Redesigning a Minibinder Against the Antitoxin RelB

The target is the addiction module antitoxin RelB from the Parcubacteria group, possibly one domain of the full protein.

Target sequence: MEKCKITYHPKVFKIDIPRLKYLAKKILPIIYKKLSFYPETYGLPLRSPLKGYWKLRIGDYRIIYKIVDNEIRIQVIGHRREVYEIVKRRLGLI

Starting binder, 85 residues: GEANLKGFSFEEVDEIQDVGMDVIEELLDAKAARGELSPEGYLKMQKILHDAMIEEIEKHGKKLRAMSKEEQEAVFRELFERIMN

Predicted structure:
């Protein structure tokens, strides 16, 4: 099994991670642990209009990502109640 | 299959999936905490259970939508027991 490279959308760094506050210390290591080797096992593929994207669940939070070869591109980190609207807007789908 | 989900919004299907995933993770975590699953076994069963959950929702989505959250949880607990036992 080959280790995946994890990259973050600029708005994840500038908006999503700061919004997590102290929870970032818990969530970011879990993202690394689960998605570096097992992105298709821990994640669930999403349906249209987010087909081609995946979600990882950590408590009430969702991490939306895309798998491109060995790269895991994190698009959004957010609470389950708002994450899908955020990702749709960030991707220009609404 | 997909015909049973005709007329469902993305959010409706996703919410039912989240109910099922919450149940699966709770029950797998409990088995792992009791030493009943190796790390490799956990991953294998998680994939099998996720696929079974998706199939259940595709086949019985209209019935599931009519249920309360607690009733949906019971469906997914039964699914877990059927697969794990």
């Amino acid at each position: 099994m080959e280790k995946c490279k994890i990259t973050y959308h600029p708005k994840v760094f500038k908006i999503d991670i700061p919004r997590l506050k102290y929870l970032a210390k818990k969530i970011l290591p879990i993202i690394y642990k689960k998605l570096s080797f097992y992105p298709e096992t821990y994640g669930l593929p999403l349906r249209s209009p987010l087909k081609g994207y995946w979600k990882l669940r950590i408590g009430d939070y969702r991490i939306i990502y895309k798998i491109v070869d060995n790269e895991i591109r994190i698009q959004v980190i957010g609470h389950r109640r708002e994450v899908y609207e955020i990702v749709k807007r960030r991707l220009g789908l609404i | 299959g997909e015909a049973n989900l005709k007329g469902f919004s993305f959010e409706e299907v996703d919410e039912i999936q989240d109910v099922g995933m919450d149940v699966i993770e709770e029950l797998l975590d409990a088995k792992a905490a009791r030493g009943e699953l190796s790390p490799e076994g956990y991953l294998k069963m998680q994939k099998i259970l996720h696929d079974a959950m998706i199939e259940e929702i595709e086949k019985h989505g209209k019935k599931l939508r009519a249920m309360s959250k607690e009733e949906q949880e019971a469906v997914f607990r039964e699914l877990f027991e059927r697969i794990m036992n």

Every structure and every verdict on binding below was computed rather than measured, so whether any of these proteins really binds is unknown.

The first round tested E11S in helix 1 of the binder. E11S against the target: predicted unfavorable, by a wide margin, and the starting design stayed as the baseline. Glu11 had formed a salt bridge with the target's Lys88. The model could not place the serine version reliably, so its new contacts are unknown. Serine is short and uncharged and cannot replace that pairing, which may be part of the loss, though one missing salt bridge hardly accounts for a drop this large.

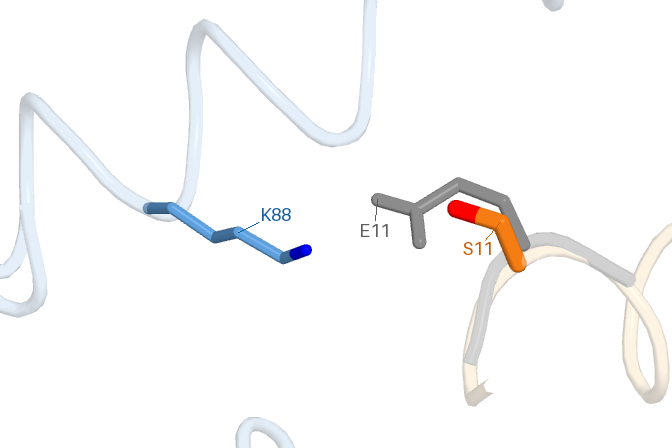
E11S beside the target's Lys88, with the old side chain gray, the new one orange and the target blue, laid onto the earlier design's pose. Throughout, dashed lines are the polar contacts of just the one model drawn; the text counts only contacts that most of the models share.

The second round tested D14R, one helical turn along from position 10. The variant was expected to bind far more loosely than the baseline, which was kept. Asp14 had made a salt bridge with the target's Lys55 and had both hydrogen-bonded to and packed against its Tyr84. No trustworthy pose came back for Arg14. The likely problem is charge: arginine puts a positive group where an acid had faced a lysine.

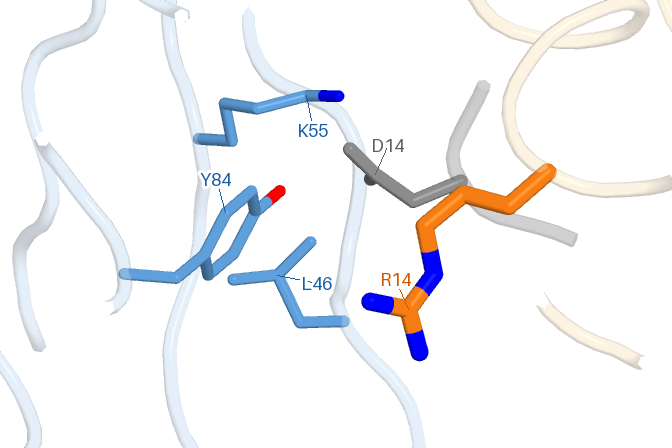
D14R near the target's Leu46, Lys55 and Tyr84.

The third round changed the binder by V13P, also in helix 1. What followed for predicted binding was severe impairment, and the baseline did not move. Val13 had packed on the target's Arg47. The proline version had no dependable placement, so the fate of that contact cannot be read. Proline fits poorly inside a helix, and a disturbed helix 1 is a plausible cause.

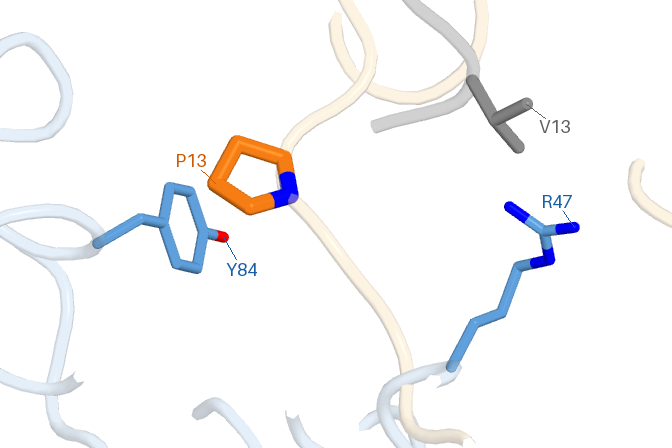
V13P near the target's Arg47 and Tyr84, laid onto the earlier design's pose.

The fourth round returned to position 14 with D14L. D14L against the target: predicted strongly unfavorable, so Asp14 remained in the baseline. The contacts at stake were the same, the salt bridge with Lys55 and the hydrogen bond and packing at Tyr84. Again the model offered no pose worth reading. Leucine brings no repulsive charge, but it cannot pair with a lysine either, which suggests that the acid itself matters here.

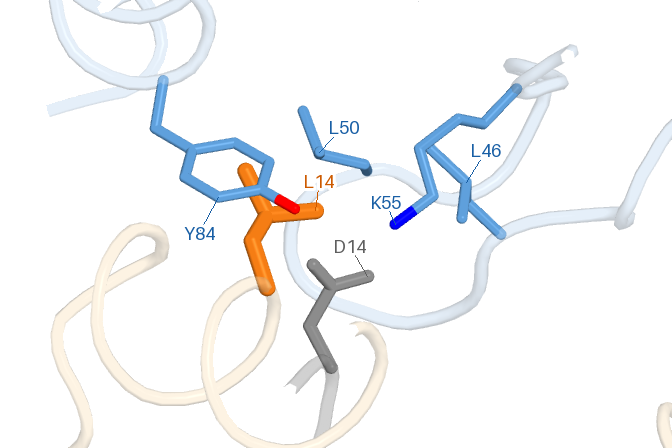
D14L near the target's Leu46, Leu50, Lys55 and Tyr84.

The fifth round combined two helix 1 mutations, D14R/D22W. The pair was predicted to bind much more loosely than the baseline, which stood. Asp14 had the contacts already described, and Asp22 had formed a salt bridge with the target's Arg57. Neither new side chain could be placed with confidence. Tryptophan is neutral and could not keep the pairing with Arg57, but D14R had already failed to compete by itself, so this round does not show what D22W contributed.

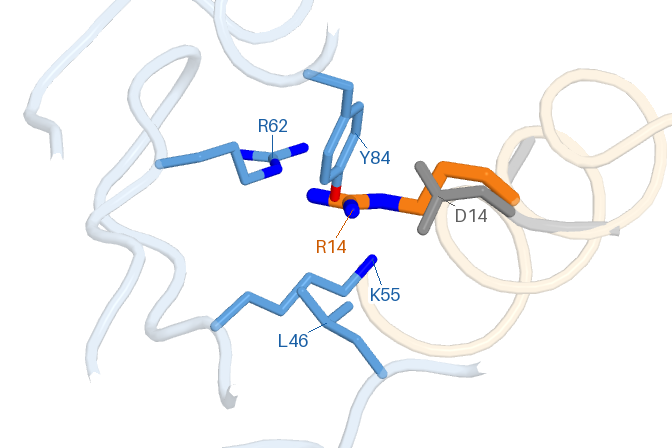
The D14R part of the double mutant near the target's Lys55, Arg62, Leu46 and Tyr84, laid onto the earlier design's pose.

The sixth round changed the binder by Q17K, near the middle of helix 1. The predicted consequence was a large impairment, and the baseline kept its glutamine. Gln17 had packed on the target's Leu44. The lysine had no well-defined position in the model. Lysine adds a positive charge close to the target's own Lys55 and Arg47, so repulsion is a reasonable guess.

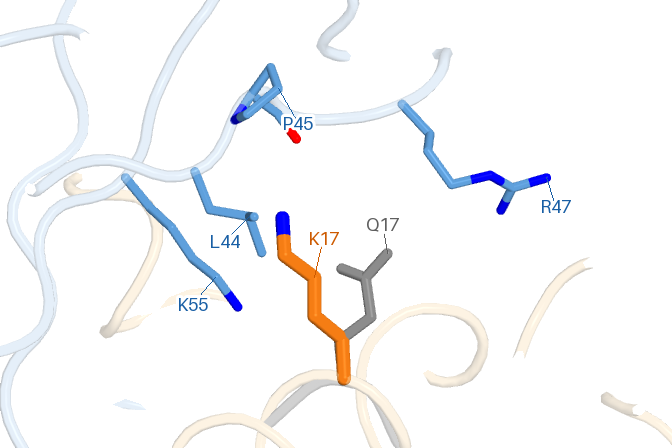
Q17K near the target's Leu44, Pro45, Arg47 and Lys55, laid onto the earlier design's pose.

The seventh round paired D18P in helix 1 with Q46E in helix 2. D18P/Q46E against the target: predicted unfavorable, again by a wide margin, with no change of baseline. Asp18 had made salt bridges with three target residues, Lys55, Arg57 and Arg62, while Gln46 had only grazed Thr41 and Tyr42. The double mutant gave no reliable pose. Proline removes the acid and also suits a helix badly, so D18P is the easier suspect, but the two mutations were not separated.

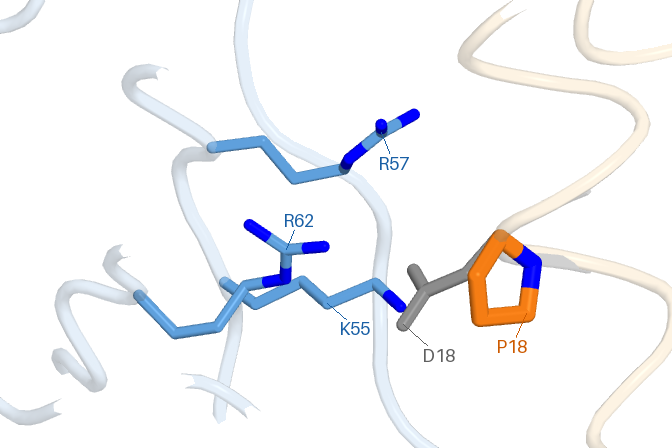
The D18P part of the double mutant near the target's Lys55, Arg57 and Arg62, laid onto the earlier design's pose.

The eighth round changed two neighbors in helix 1, F10L/E11R. The pair was predicted to bind far more tightly than the baseline and replaced it. Leu10 kept all the packing of Phe10, on the target's Arg47, Pro49, Leu50 and Tyr84. Arg11 gave up the salt bridge with Lys88 and lay against the target's Arg81, a residue of like charge. Elsewhere, Asp14 gained a salt bridge with Arg62, Gln17 a hydrogen bond to Lys55, and the side chain of Lys47 a hydrogen bond to the backbone of Glu40. Asp18 lost its salt bridge with Lys55, and Ile54 its packing on Leu44. The added polar contacts may explain the gain, but this round alone cannot divide the credit.

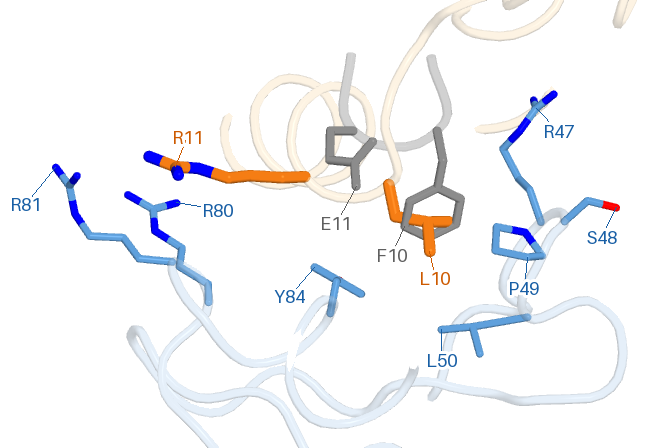
F10L/E11R near the target's Arg47, Pro49, Leu50, Arg81 and Tyr84.

The ninth round tested R11E, which restored the original residue at position 11 while Leu10 stayed. The predicted consequence was an enhancement, plain rather than large, and the variant became the baseline. Arg11 had been packed on Arg81 despite the like charges. Glu11 packed on Tyr84 instead, but now sat near the target's Glu85, another like charge. One awkward neighbor was traded for another, so charge does not settle the matter; the packing on Tyr84 may help. This baseline differed from the starting design only by F10L, which therefore looked favorable in that setting.

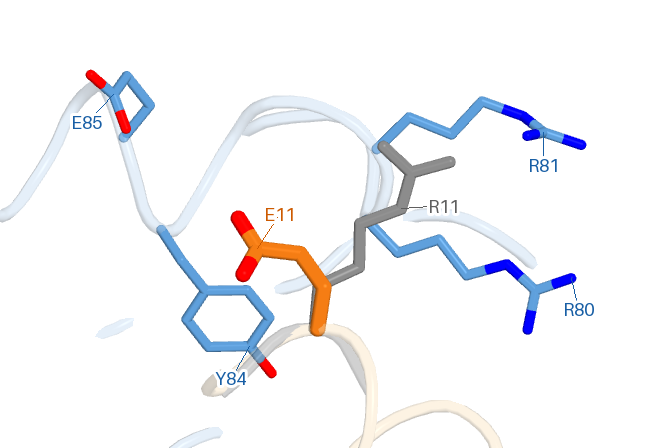
R11E near the target's Arg80, Arg81, Tyr84 and Glu85.

The tenth round tested M21Q, further along helix 1. M21Q against the target: predicted favorable, a plain gain, and it was carried forward. Both side chains packed on the target's Leu44 and Arg57. In the new model the side chain of His50, in helix 2, also hydrogen-bonded to the backbone of Thr41. A polar glutamine may simply be more at ease than methionine beside a charged arginine.

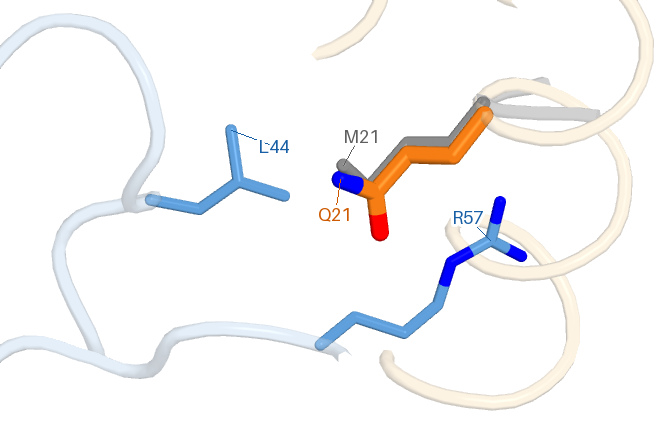
M21Q near the target's Leu44 and Arg57.

The eleventh round combined L5T, in the loop before helix 1, with Q21M. The pair was expected to bind more loosely than the baseline, which remained in place. Leu5 had packed on the target's Arg47; Thr5 instead hydrogen-bonded to it through both its backbone and its side chain. Met21 touched Leu44 and Arg57, as Gln21 had. Since Q21M undid the previous gain, it probably accounts for some of the loss, and the share due to L5T is unknown.

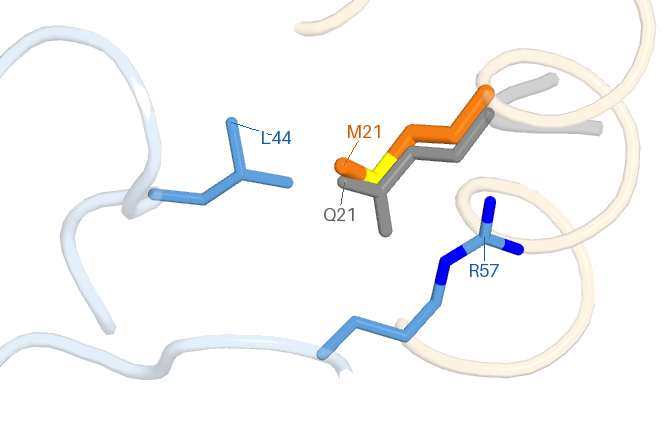
The Q21M part of the double mutant near the target's Leu44 and Arg57.

The twelfth round tested L10F, putting the original phenylalanine back. The predicted net effect was close to none, and the baseline kept Leu10. Phe10 packed on the same four target residues, Arg47, Pro49, Leu50 and Tyr84. The backbone of Ser9 gained a hydrogen bond to Arg47, while Leu5 lost its packing there. Both side chains are hydrophobic, which probably makes them interchangeable here. The earlier advantage of leucine thus seems to depend on the rest of the binder.

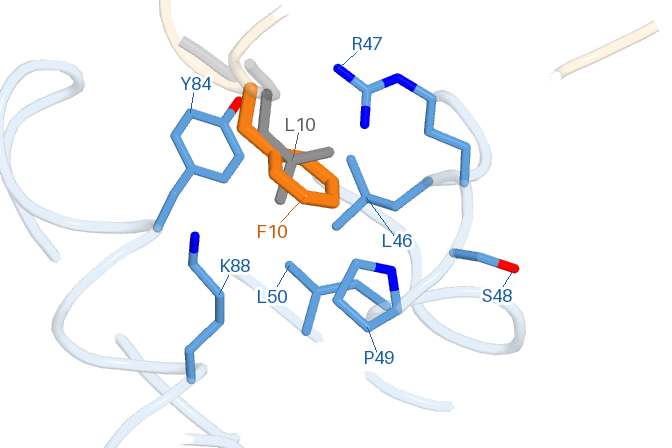
L10F near the target's Arg47, Pro49, Leu50 and Tyr84.

The thirteenth round tested I54Y in helix 2. I54Y against the target: predicted strongly unfavorable, leaving the baseline unchanged. Ile54 had packed on the target's Pro45. Tyr54 reached more, packing on Leu44, Pro45 and Arg47 and hydrogen-bonding through its side chain to the backbone of Pro45. The only listed loss was the packing of Glu11 on Tyr84. These contacts do not explain so large a drop, and they warn against judging a mutation by how much it touches.

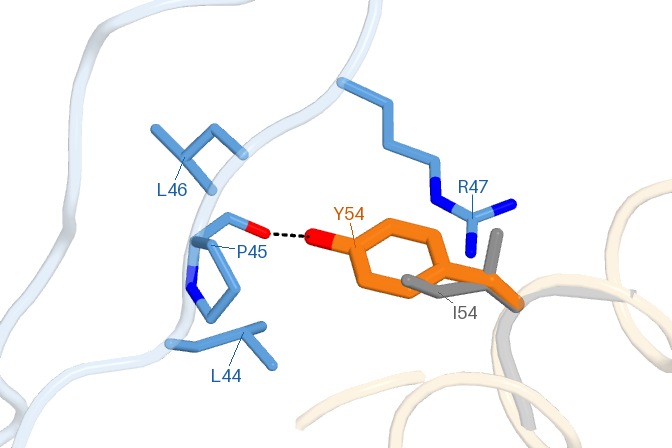
I54Y near the target's Leu44, Pro45 and Arg47, with the old binder laid onto the new pose.

The fourteenth round tested Q46L in helix 2. The variant was predicted to bind more tightly than the baseline, by a plain margin, and took its place. Gln46 had packed on the target's Tyr42. Leu46 packed on both Thr41 and Tyr42, and His50 also came to rest on Tyr42. A hydrophobic side chain probably suits the tyrosine ring better than a polar amide does.

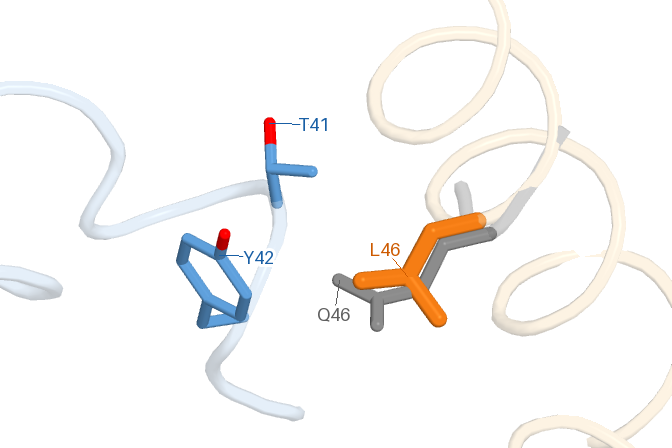
Q46L near the target's Thr41 and Tyr42.

The fifteenth round changed the binder by L10K. The predicted result was a large impairment, and Leu10 was retained. Leu10 had packed on Arg47, Pro49, Leu50 and Tyr84; Lys10 held no lasting contact with the target, and the whole pose shifted. Leu5 came away from Arg47, Glu11 from Tyr84, and Asp18 lost its salt bridge with Arg80. A charged side chain is a poor substitute in a largely hydrophobic contact, especially with an arginine nearby.

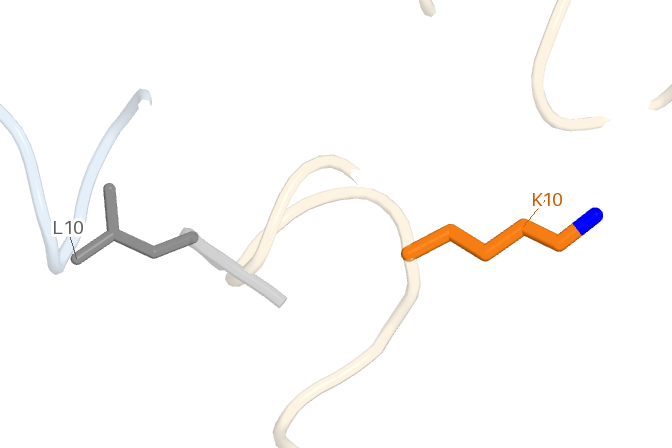
L10K with the old binder laid onto the new pose, where no target residue lies close enough to be drawn.

The sixteenth round tested L5Q in the loop before helix 1. L5Q against the target: no clear effect predicted, so the baseline kept Leu5. Leu5 had packed on Arg47, and Gln5 made no steady contact with the target. The packing at this position therefore seems to add little.

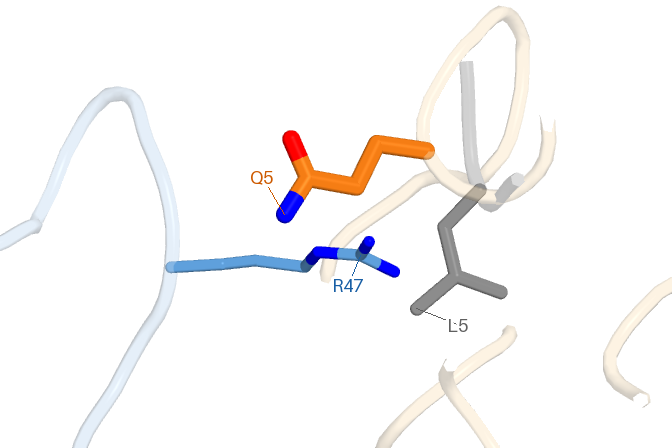
L5Q near the target's Arg47.

The overall best was the design from the Q46L round. It carries F10L, M21Q and Q46L, and was predicted to bind far better than the starting design, with a confidently modelled interface.

Final binder: GEANLKGFSLEEVDEIQDVGQDVIEELLDAKAARGELSPEGYLKMLKILHDAMIEEIEKHGKKLRAMSKEEQEAVFRELFERIMN

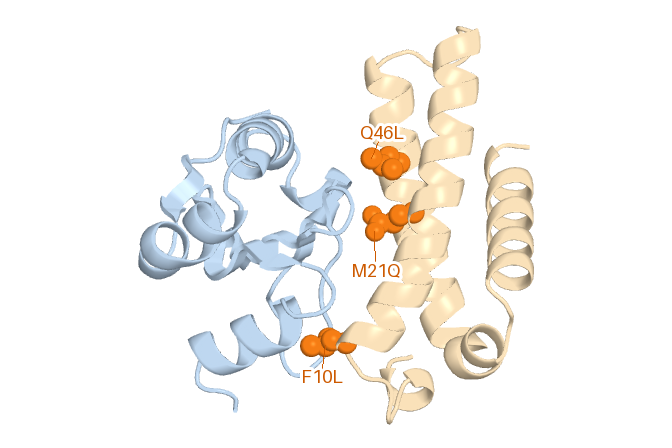
The whole final complex, with the target pale blue, the binder pale orange and the side chains that differ from the start shown as orange spheres.

For this target, the predictions favor a helix 1 that presents acids to a basic patch. In the final model Asp14, Asp18, Asp22 and Glu25 pair with some or all of the target's Lys55, Arg57, Arg62 and Arg80. The evidence is firmest at position 14, where both arginine and leucine were predicted to be much worse. Positions 18 and 22 were changed only alongside other mutations, and Glu25 was never tested.

Position 10 calls for a hydrophobic side chain against Arg47, Pro49, Leu50 and Tyr84: leucine or phenylalanine, not lysine. At position 11 glutamate was favored over arginine in a direct comparison, and serine fared badly in the starting design, although the contacts do not fully say why. Glutamine was favored over lysine at 17 and over methionine at 21. Position 5 tolerated glutamine, and threonine there remains unresolved.

In helix 2, leucine at 46 suits Thr41 and Tyr42 better than glutamine, and isoleucine at 54 is preferred to tyrosine. Leu43, Lys47, His50 and Met53 also contact the target but were never changed, so keeping them is the cautious choice. What the predictions advise against is added positive charge at positions 10, 14 and 17, and proline within helix 1, where V13P did badly alone and D18P did badly in company.